# Designing a minibinder for a Rhodococcus cyclase

The target is a cyclase from Rhodococcus oxybenzonivorans.

Target sequence: MRIPKIGDGNRAADNRCSKRQENTPTEEDTMFALHIENKVENYENWKTGFDTYNDFRRDNGVLAYRVSRHAHDPHLVYVDLDFATRDEAAAFIEHLDEIRRTPQSRAAVLSYQPPELRDVTDQRTLR

Starting binder, 85 residues: SSLRERRRAELEAWLKDEGFVEELVRLISRFLQIAKARRGGSLTYEEEKARVRGILFMALGPLFSSLSEEEQERLVERFMERRRQ

Co-folded model of the target and the binder:
């Protein structure tokens, strides 16, 4: 189990204007995101492996992430990773490609899609 | 002859392949260099070990996760020692 798959990013050309004025949680500094869709054979095995990558994610600029599963198909798993910069997000795609090339890394992921790069134009918590 | 037994046998076969082990050591070394650059140039032994464990999960997947915790720890220590040579 293990490696998130990749998708092509998309850049939204938008000129504004989140404020970065406080010492708030790091997800408020997010300007780019990767969206990754996996089809996995066994979620618990995949998630166990996924959870061991947090130092790797942190070392490579991931500020925060969310894991979700399709409400009606437990094999469809979605990962959203947040980054401060485009360069960090793009480099992370390359790192995932390098890991994915090992034959064993693909055993728990049933299909491949490249991570999709996204330009985050707004992110808020409403509580 | 369970799935777990087959995975363990496959892992043992890969660990005897010196080319594979060297390639995995190079991957580990590269990711540790990235981590050190991000963290001001150094990591403690325990910080390095945690990252090696994560990389082994990434690269070996079910072959690693099917091992007991003690077996995982021994493999991590093996790669810690090997990459210093």
């Amino acid at each position: 189990m293990r490696i998130p798959k990749i998708g092509d990013g998309n850049r939204a050309a938008d000129n504004r204007c989140s404020k970065r004025q406080e010492n708030t949680p790091t997800e408020e500094d997010t300007m780019f995101a990767l969206h990754i869709e996996n089809k996995v054979e066994n979620y618990e095995n995949w998630k166990t492996g996924f959870d061991t990558y947090n130092d790797f994610r942190r070392d490579n600029g991931v500020l925060a992430y969310r894991v979700s599963r399709h409400a009606h198909d437990p094999h469809l798993v979605y990962v959203d990773l947040d980054f401060a910069t485009r360069d960090e997000a793009a480099a992370f795609i390359e790192h995932l490609d390098e890991i994915r090339r090992t034959p064993q890394s693909r055993a728990a992921v049933l299909s491949y899609q490249p991570p999709e790069l996204r330009d985050v134009t707004d992110q808020r918590t409403l509580r | 002859s369970s799935l777990r037994e087959r995975r363990r046998a496959e892992l043992e076969a890969w660990l005897k392949d010196e080319g594979f082990v060297e390639e995995l050591v190079r991957l580990i070394s590269r990711f540790l260099q990235i981590a050190k650059a991000r963290r001001g140039g150094s990591l403690t032994y325990e910080e390095e070990k945690a990252r090696v464990r994560g990389i082994l999960f990434m690269a070996l997947g079910p072959l690693f996760s099917s091992l007991s915790e003690e077996e995982q720890e021994r493999l991590v220590e093996r790669f810690m020692e090997r990459r210093r040579q």

Every structure and every change in binding described here is computed, not measured.

## Mutant 1

Problem: The starting binder, our first template, has no reliable pose on the target, so its loop residue Leu60 has no known partner. Is the L60V version predicted to be a better binder?

Solution: Yes, far better, and it becomes the template. The binder now settles on the target, with Val60 just grazing target Ala108. So light a contact hardly explains the gain; perhaps the shorter, branched side chain favors a loop shape that fits.

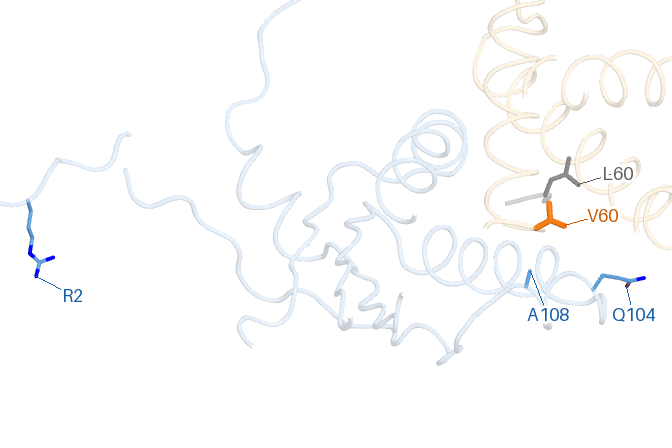
L60V near target Arg2, Gln104 and Ala108, with the old side chain gray, the new one orange and target residues blue. Each close-up shows one of several predicted models, with close polar atoms joined by dashes; a bond that most other predictions lack is treated as absent in the text.

## Mutant 2

Problem: Binder Arg7, in helix 1, forms a salt bridge with target Glu41. Arg38, in helix 2, packs against target Asp59, hydrogen-bonds to its backbone and pairs with Glu88. Would R7L with R38K make a stronger or a weaker candidate?

Solution: Much weaker, the prediction suggests, and the template stays. No convincing pose remains. Leucine has no charge, and lysine offers fewer hydrogen-bond donors than arginine, but either mutation could be responsible.

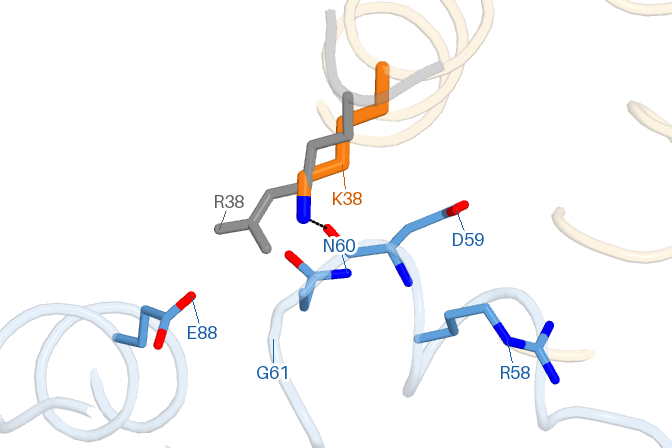
R38K beside target Asp59, Asn60 and Glu88.

## Mutant 3

Problem: Binder Arg30, in helix 2, pairs with target Glu98, while Ala50, in helix 3, only brushes target Thr52 and Asp55. Do R30K and A50R make the modelled binder stickier?

Solution: Yes, much stickier, and both pass into the template. Lys30 keeps the salt bridge and also packs against Glu98, Arg50 forms a bridge to Asp55, and binder Met58 gains contact with target Phe56. Positive side chains plausibly suit these acidic partners, though this mutant cannot divide the credit.

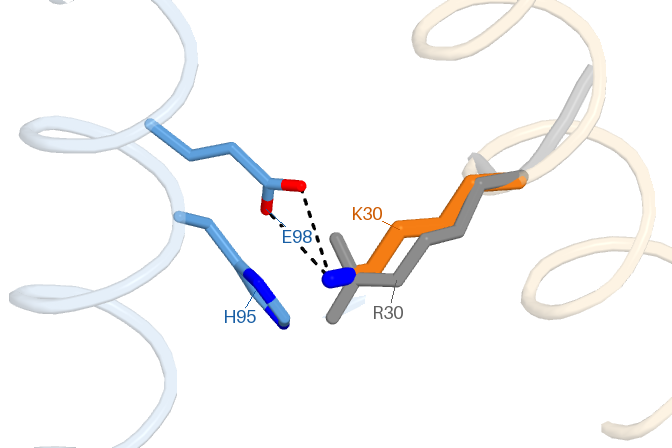
R30K beside target His95 and Glu98.

## Mutant 4

Problem: R7T replaces the binder's partner for target Glu41. I34T changes a helix 2 residue that lightly touches target Asp59, Asn60 and His95. Is this mutant predicted to bind more poorly than the template?

Solution: Yes, more poorly, so neither mutation is kept. Thr7 finds no lasting partner and Thr34 only grazes Asn60. Contacts shift along binder helix 3, Met58 leaves target Phe56, and the Arg38 bridge to target Glu88 opens. Threonine's modest helix propensity might matter at either position.

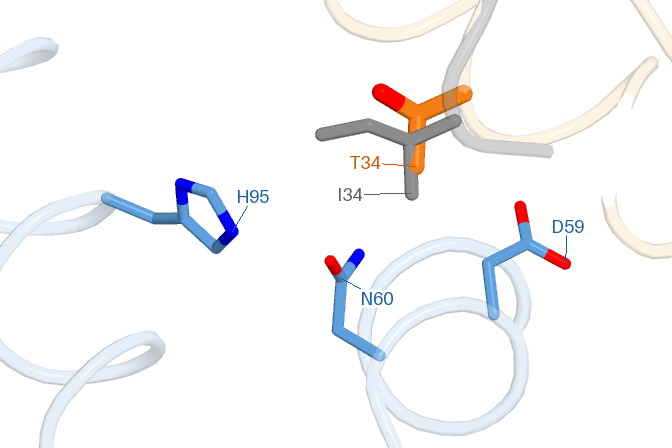
I34T near target Asp59, Asn60 and His95.

## Mutant 5

Problem: Binder Arg26, in helix 2, pairs with target Glu98 but also lies near the positive Arg101. Met58, in helix 3, rests against target Tyr53, Phe56 and Ile99. Is computed binding lower or higher after R26E and M58D?

Solution: Far lower, and the template stands. The binder no longer docks reliably. Glu26 would face another acid and Asp58 would bring charge into a hydrophobic patch, so either mutation could do the damage.

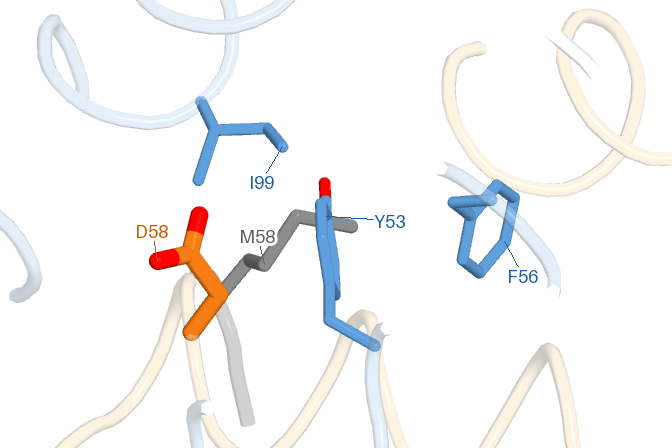
M58D beside target Tyr53, Phe56 and Ile99.

## Mutant 6

Problem: R26K keeps the positive charge at the binder position that pairs with target Glu98. Does it reduce predicted binding?

Solution: Yes, it reduces it, and Arg26 stays. Lys26 holds no consistent contact, and new packing of binder Leu27 on target Ile99 does not compensate. Charge alone seems insufficient here; arginine's longer reach may be what allows the bridge.

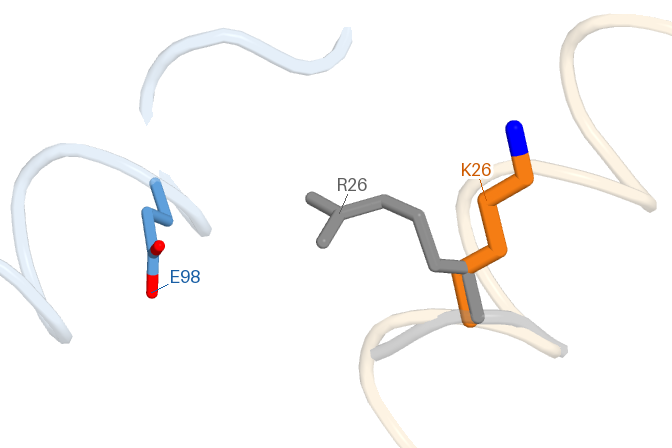
R26K near target Glu98.

## Mutant 7

Problem: Binder Phe20, in helix 2, lies against target Thr102 and Gln104. Phe57, in helix 3, packs on target Gly49, Thr52 and Tyr53, with a backbone hydrogen bond to Tyr53. Is the F20A and F57K version predicted to be a better binder?

Solution: No, it is a far poorer one, and both phenylalanines stay. Ala20 loses touch with the target. Lys57 still meets Thr52 and Tyr53 but gives up Gly49 and the hydrogen bond, and the binder's Arg7 bridge also goes. Lost aromatic packing is the likely cause, at one site or both.

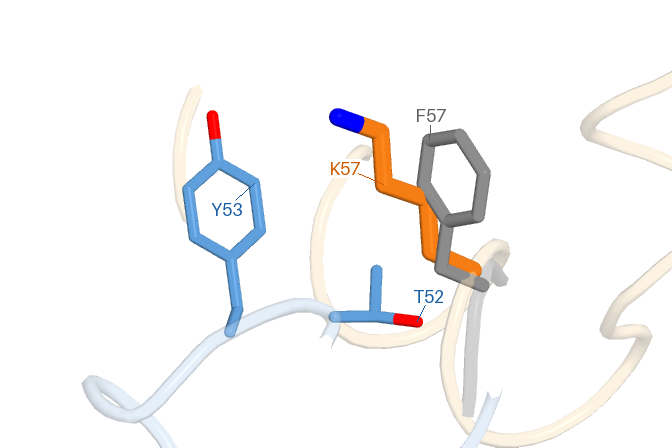
F57K beside target Thr52 and Tyr53, with the old binder laid onto the new pose.

## Mutant 8

Problem: Binder Trp14, in helix 1, packs against target Gln104, and Met58 covers target Tyr53, Phe56 and Ile99. Would W14Q with M58Y make a stronger or a weaker candidate?

Solution: Much weaker by prediction, so the template is unchanged. Gln14 keeps the packing and adds a hydrogen bond to Gln104. Tyr58 trades target Phe56 for Leu96, and its backbone bonds to Ser105. These new contacts do not explain the decline. A rigid ring may fit less well than flexible methionine, or tryptophan's broad surface may be missed.

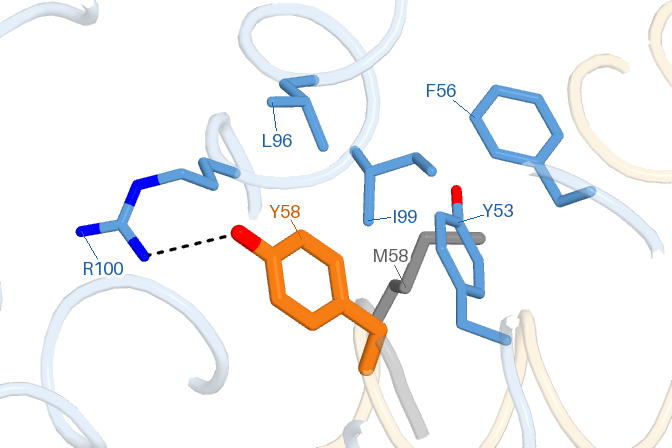
M58Y among target Tyr53, Phe56, Leu96, Ile99 and Arg100.

## Mutant 9

Problem: Binder Lys30 both packs against target Glu98 and forms a salt bridge with it. Does K30L make the modelled binder stickier?

Solution: No, far less sticky, and Lys30 stays. Leu30 only skims Glu98, and new contacts around target residues 102 to 104 do not make up for it. The acid probably needs a charged partner, which a short hydrocarbon side chain cannot supply.

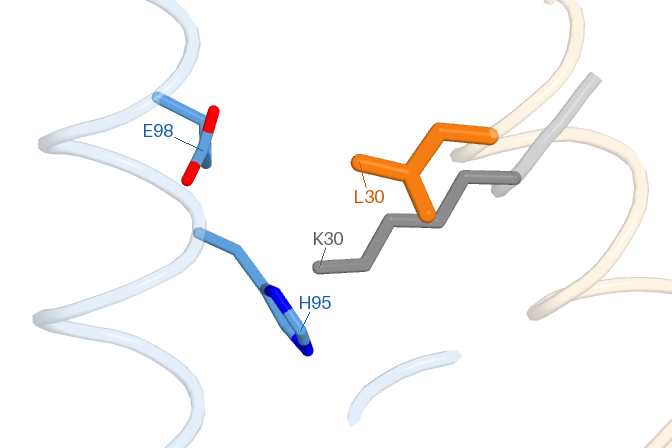
K30L beside target His95 and Glu98.

## Mutant 10

Problem: R7N replaces the binder arginine paired with target Glu41, and K30R restores the original residue opposite target Glu98. Is this mutant predicted to bind more poorly than the template?

Solution: Yes, far more poorly, and it is set aside. Asn7 has no stable contact, while Arg30 retains both the packing and the salt bridge. The lost Glu41 bridge is the visible change, but a double mutant cannot establish it as the cause.

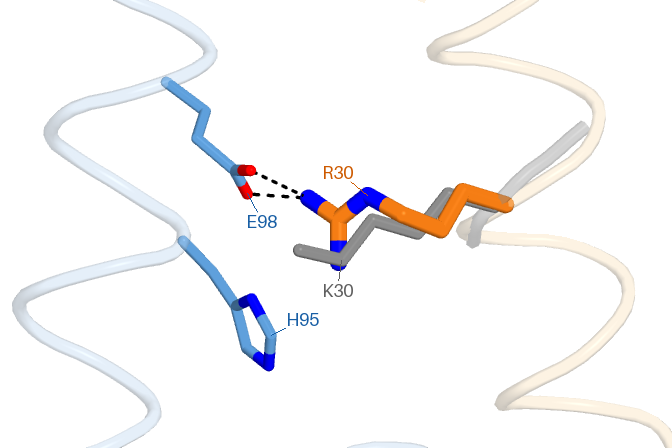
K30R beside target His95 and Glu98.

## Mutant 11

Problem: Binder Phe31, in helix 2, sits against target Phe56, His95 and Ile99. Is computed binding lower or higher after F31L?

Solution: Much lower, so Phe31 stays. Leu31 keeps Phe56 and His95 but no longer reaches Ile99. Binder Leu27 picks up that contact, while Met58 loses target Phe56. The larger, flat ring seems to fill this hollow in a way leucine cannot.

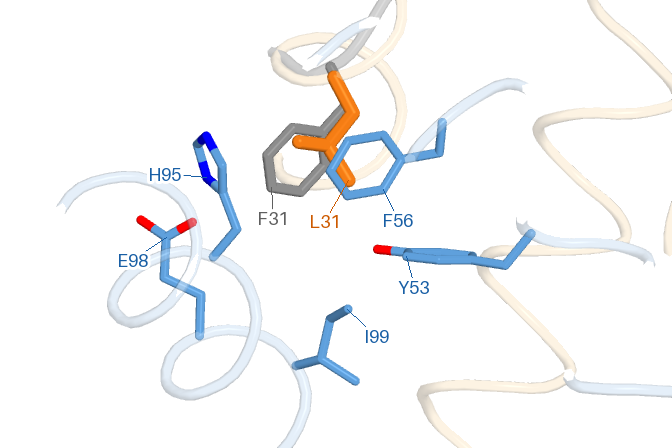
F31L among target Phe56, His95 and Ile99.

## Mutant 12

Problem: R7N now comes alone, again replacing the binder's partner for target Glu41. Does it reduce predicted binding?

Solution: No, binding holds, and with no gain the template keeps Arg7. Asn7 makes no lasting contact, so this bridge appears dispensable. That points to K30R, alone or in combination, as the trouble in mutant 10, although the contacts do not show why lysine is preferred.

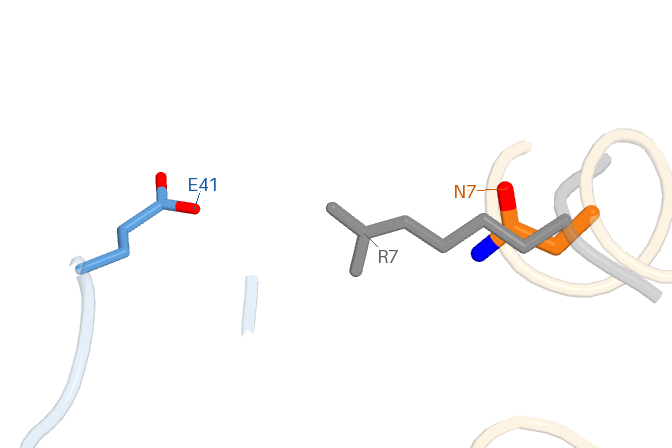
R7N near target Glu41.

## Mutant 13

Problem: Binder Ala35, in helix 2, packs against target Asp59. Is the A35L version predicted to be a better binder?

Solution: No, it is far poorer, and Ala35 stays. The mutant has no dependable pose. An alanine already touching the target suggests a narrow gap, and leucine probably pushes the surfaces apart.

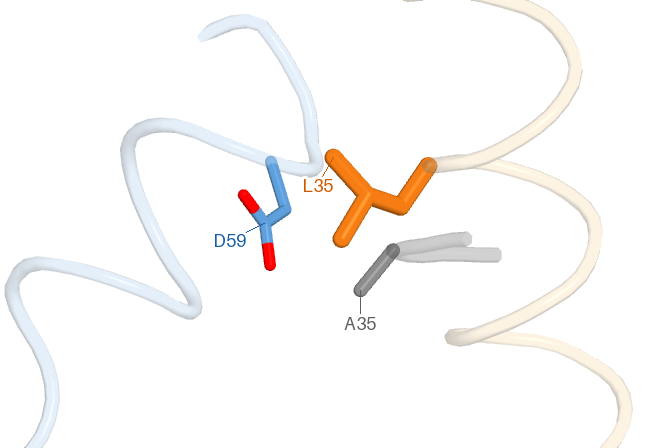
A35L beside target Asp59.

## Mutant 14

Problem: Neither binder Ile55, in helix 3, nor Leu63, in helix 4, touches the target consistently. Would I55L with L63Q make a stronger or a weaker candidate?

Solution: Stronger, the prediction suggests, and both join the template. Leu55 packs on target Ile99 and Gln63 on target Ala108. Leucine's different branching may help it reach the hydrophobic patch, and glutamine may suit a partly exposed edge. Their separate contributions are unknown.

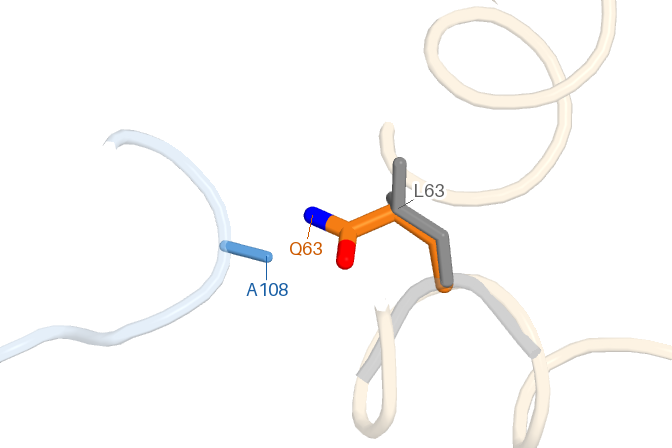
L63Q beside target Ala108.

## Mutant 15

Problem: Binder Phe79, in helix 5, has no regular contact with the target. Does F79M make the modelled binder stickier?

Solution: No, much less sticky, and Phe79 stays. Met79 is also away from the target, yet binder Trp14 loses target Ala108, Asp17 loses its hydrogen bond to target Gln104, and Leu55 leaves target Ile99. The ring may brace the binder's core and so position distant side chains.

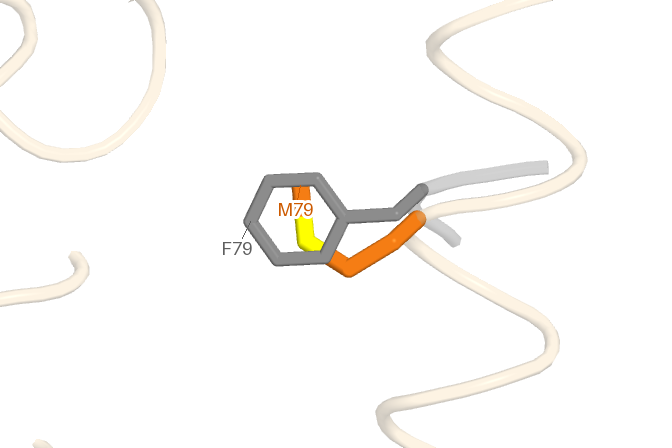
F79M, with no target residue close enough to be drawn.

## Mutant 16

Problem: Binder Gly61, at the start of helix 4, holds no stable target contact. Is the G61P mutant predicted to bind more poorly than the template?

Solution: No, it binds better and becomes the template. Pro61 only brushes target Arg100 and Ala108, but the backbones of binder Met58 and Ala59 now hydrogen-bond to Arg100. Binder Phe57 also exchanges target Thr52 for Trp46. Proline is well suited to the start of a helix and probably stiffens this turn in a useful shape.

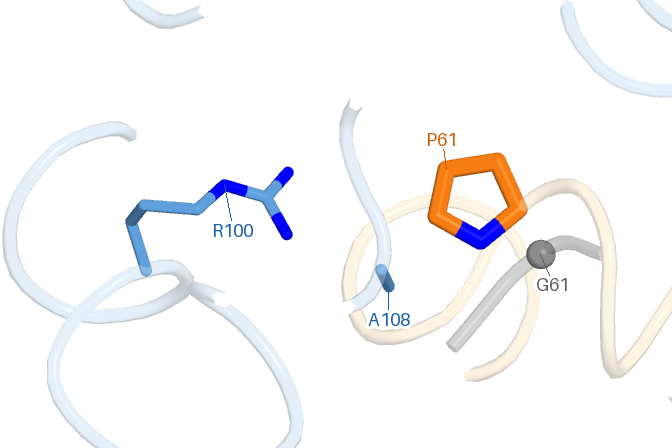
G61P near target Arg100 and Ala108.

## Mutant 17

Problem: Binder Phe20 rests on target Thr102 and Gln104. Is computed binding lower or higher after F20S?

Solution: Far lower, and the template stands. Ser20 has no steady partner, binder Trp14 leaves target Ala107 and Ala108, and the Asp17 hydrogen bond to Gln104 breaks. Binder Arg39 also moves near the like-charged target Arg58. The ring seems to anchor this whole side of the interface.

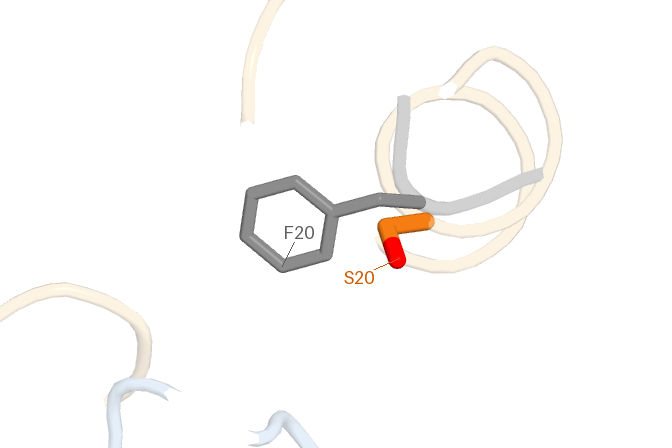
F20S, with the old binder laid onto the new pose and no target residue close enough to be drawn.

## Mutant 18

Problem: Binder Ile34 lies in glancing contact with target Asp59, Asn60 and His95. Does I34A reduce predicted binding?

Solution: No, binding is about the same, and Ile34 is retained. Ala34 loses those contacts and the Arg38 bridge to target Glu88 opens, so neither appears essential. With R7N also tolerated, the decline in mutant 4 may reflect threonine itself or the pairing of mutations.

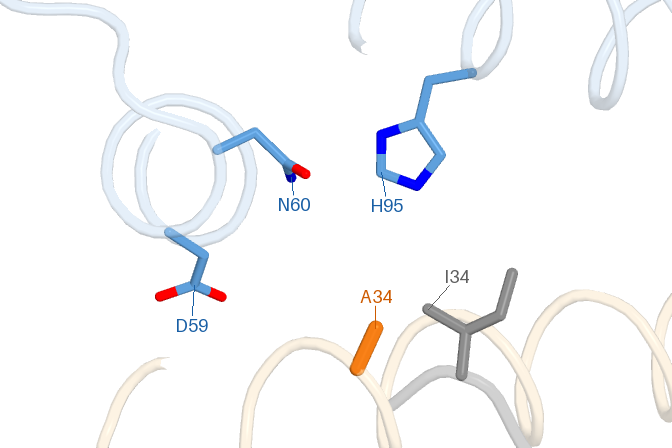
I34A near target Asp59, Asn60 and His95.

## Mutant 19

Problem: F20M puts a flexible hydrophobic side chain where the binder's ring meets target Thr102 and Gln104. Is this version predicted to be a better binder?

Solution: No, it is far poorer, and Phe20 stays. Met20 packs on target Pro103 instead, and binder Trp14 and Asp17 lose the same contacts as with serine. Hydrophobicity alone seems insufficient; the ring's size and shape probably matter.

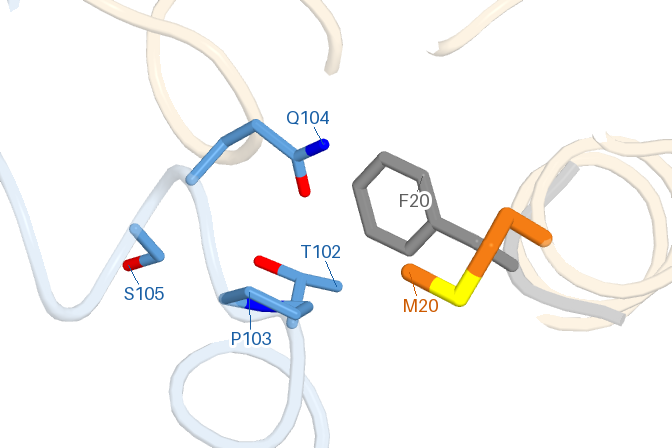
F20M near target Thr102, Pro103, Gln104 and Ser105.

## What this target wants

The best design is mutant 16, which carries R30K, A50R, I55L, L60V, G61P and L63Q. It has a confidently modelled interface and is predicted to bind far better than the start.

Final binder: SSLRERRRAELEAWLKDEGFVEELVRLISKFLQIAKARRGGSLTYEEEKRRVRGLLFMAVPPQFSSLSEEEQERLVERFMERRRQ

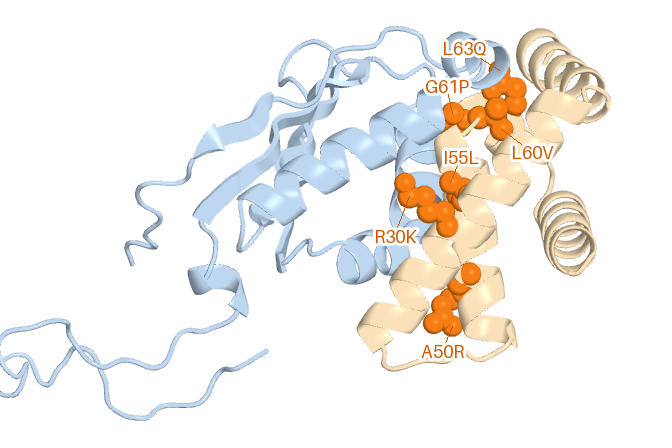
The final complex, with the target pale blue, the binder pale orange and side chains that differ from the start as orange spheres.

The predictions favor a hydrophobic center, with binder Phe31 and Met58 against target Phe56 and Ile99, and Leu27 and Leu55 also on Ile99. Beside it, binder Phe57 covers target Trp46, Gly49, Phe50 and Tyr53. On the other side, binder Phe20 needs its ring against target Thr102 and Gln104, apparently supporting Trp14 and Asp17. Phe20 and Phe31 are tested alone, whereas the evidence for Trp14, Phe57 and Met58 comes from double mutants.

Around this center, the predictions favor positive side chains facing the target's acids: binder Lys30 at Glu98, Arg50 and Arg51 at Asp55, and Arg38 and Arg51 at Asp59. Arginine is also preferred at binder position 26, although it has no steady contact in the final model. Lysine and arginine are not freely interchangeable, and the bridges to target Glu41 and Glu88 seem optional.

Finally, the predictions favor binder Val60 and Pro61 at the turn beside target Arg100 and Ala108, a small residue at position 35, and Phe79 supporting the fold. They argue against adding bulk opposite target Asp59, removing the charge opposite Glu98, or replacing the binder's phenylalanines, even with other hydrophobic residues.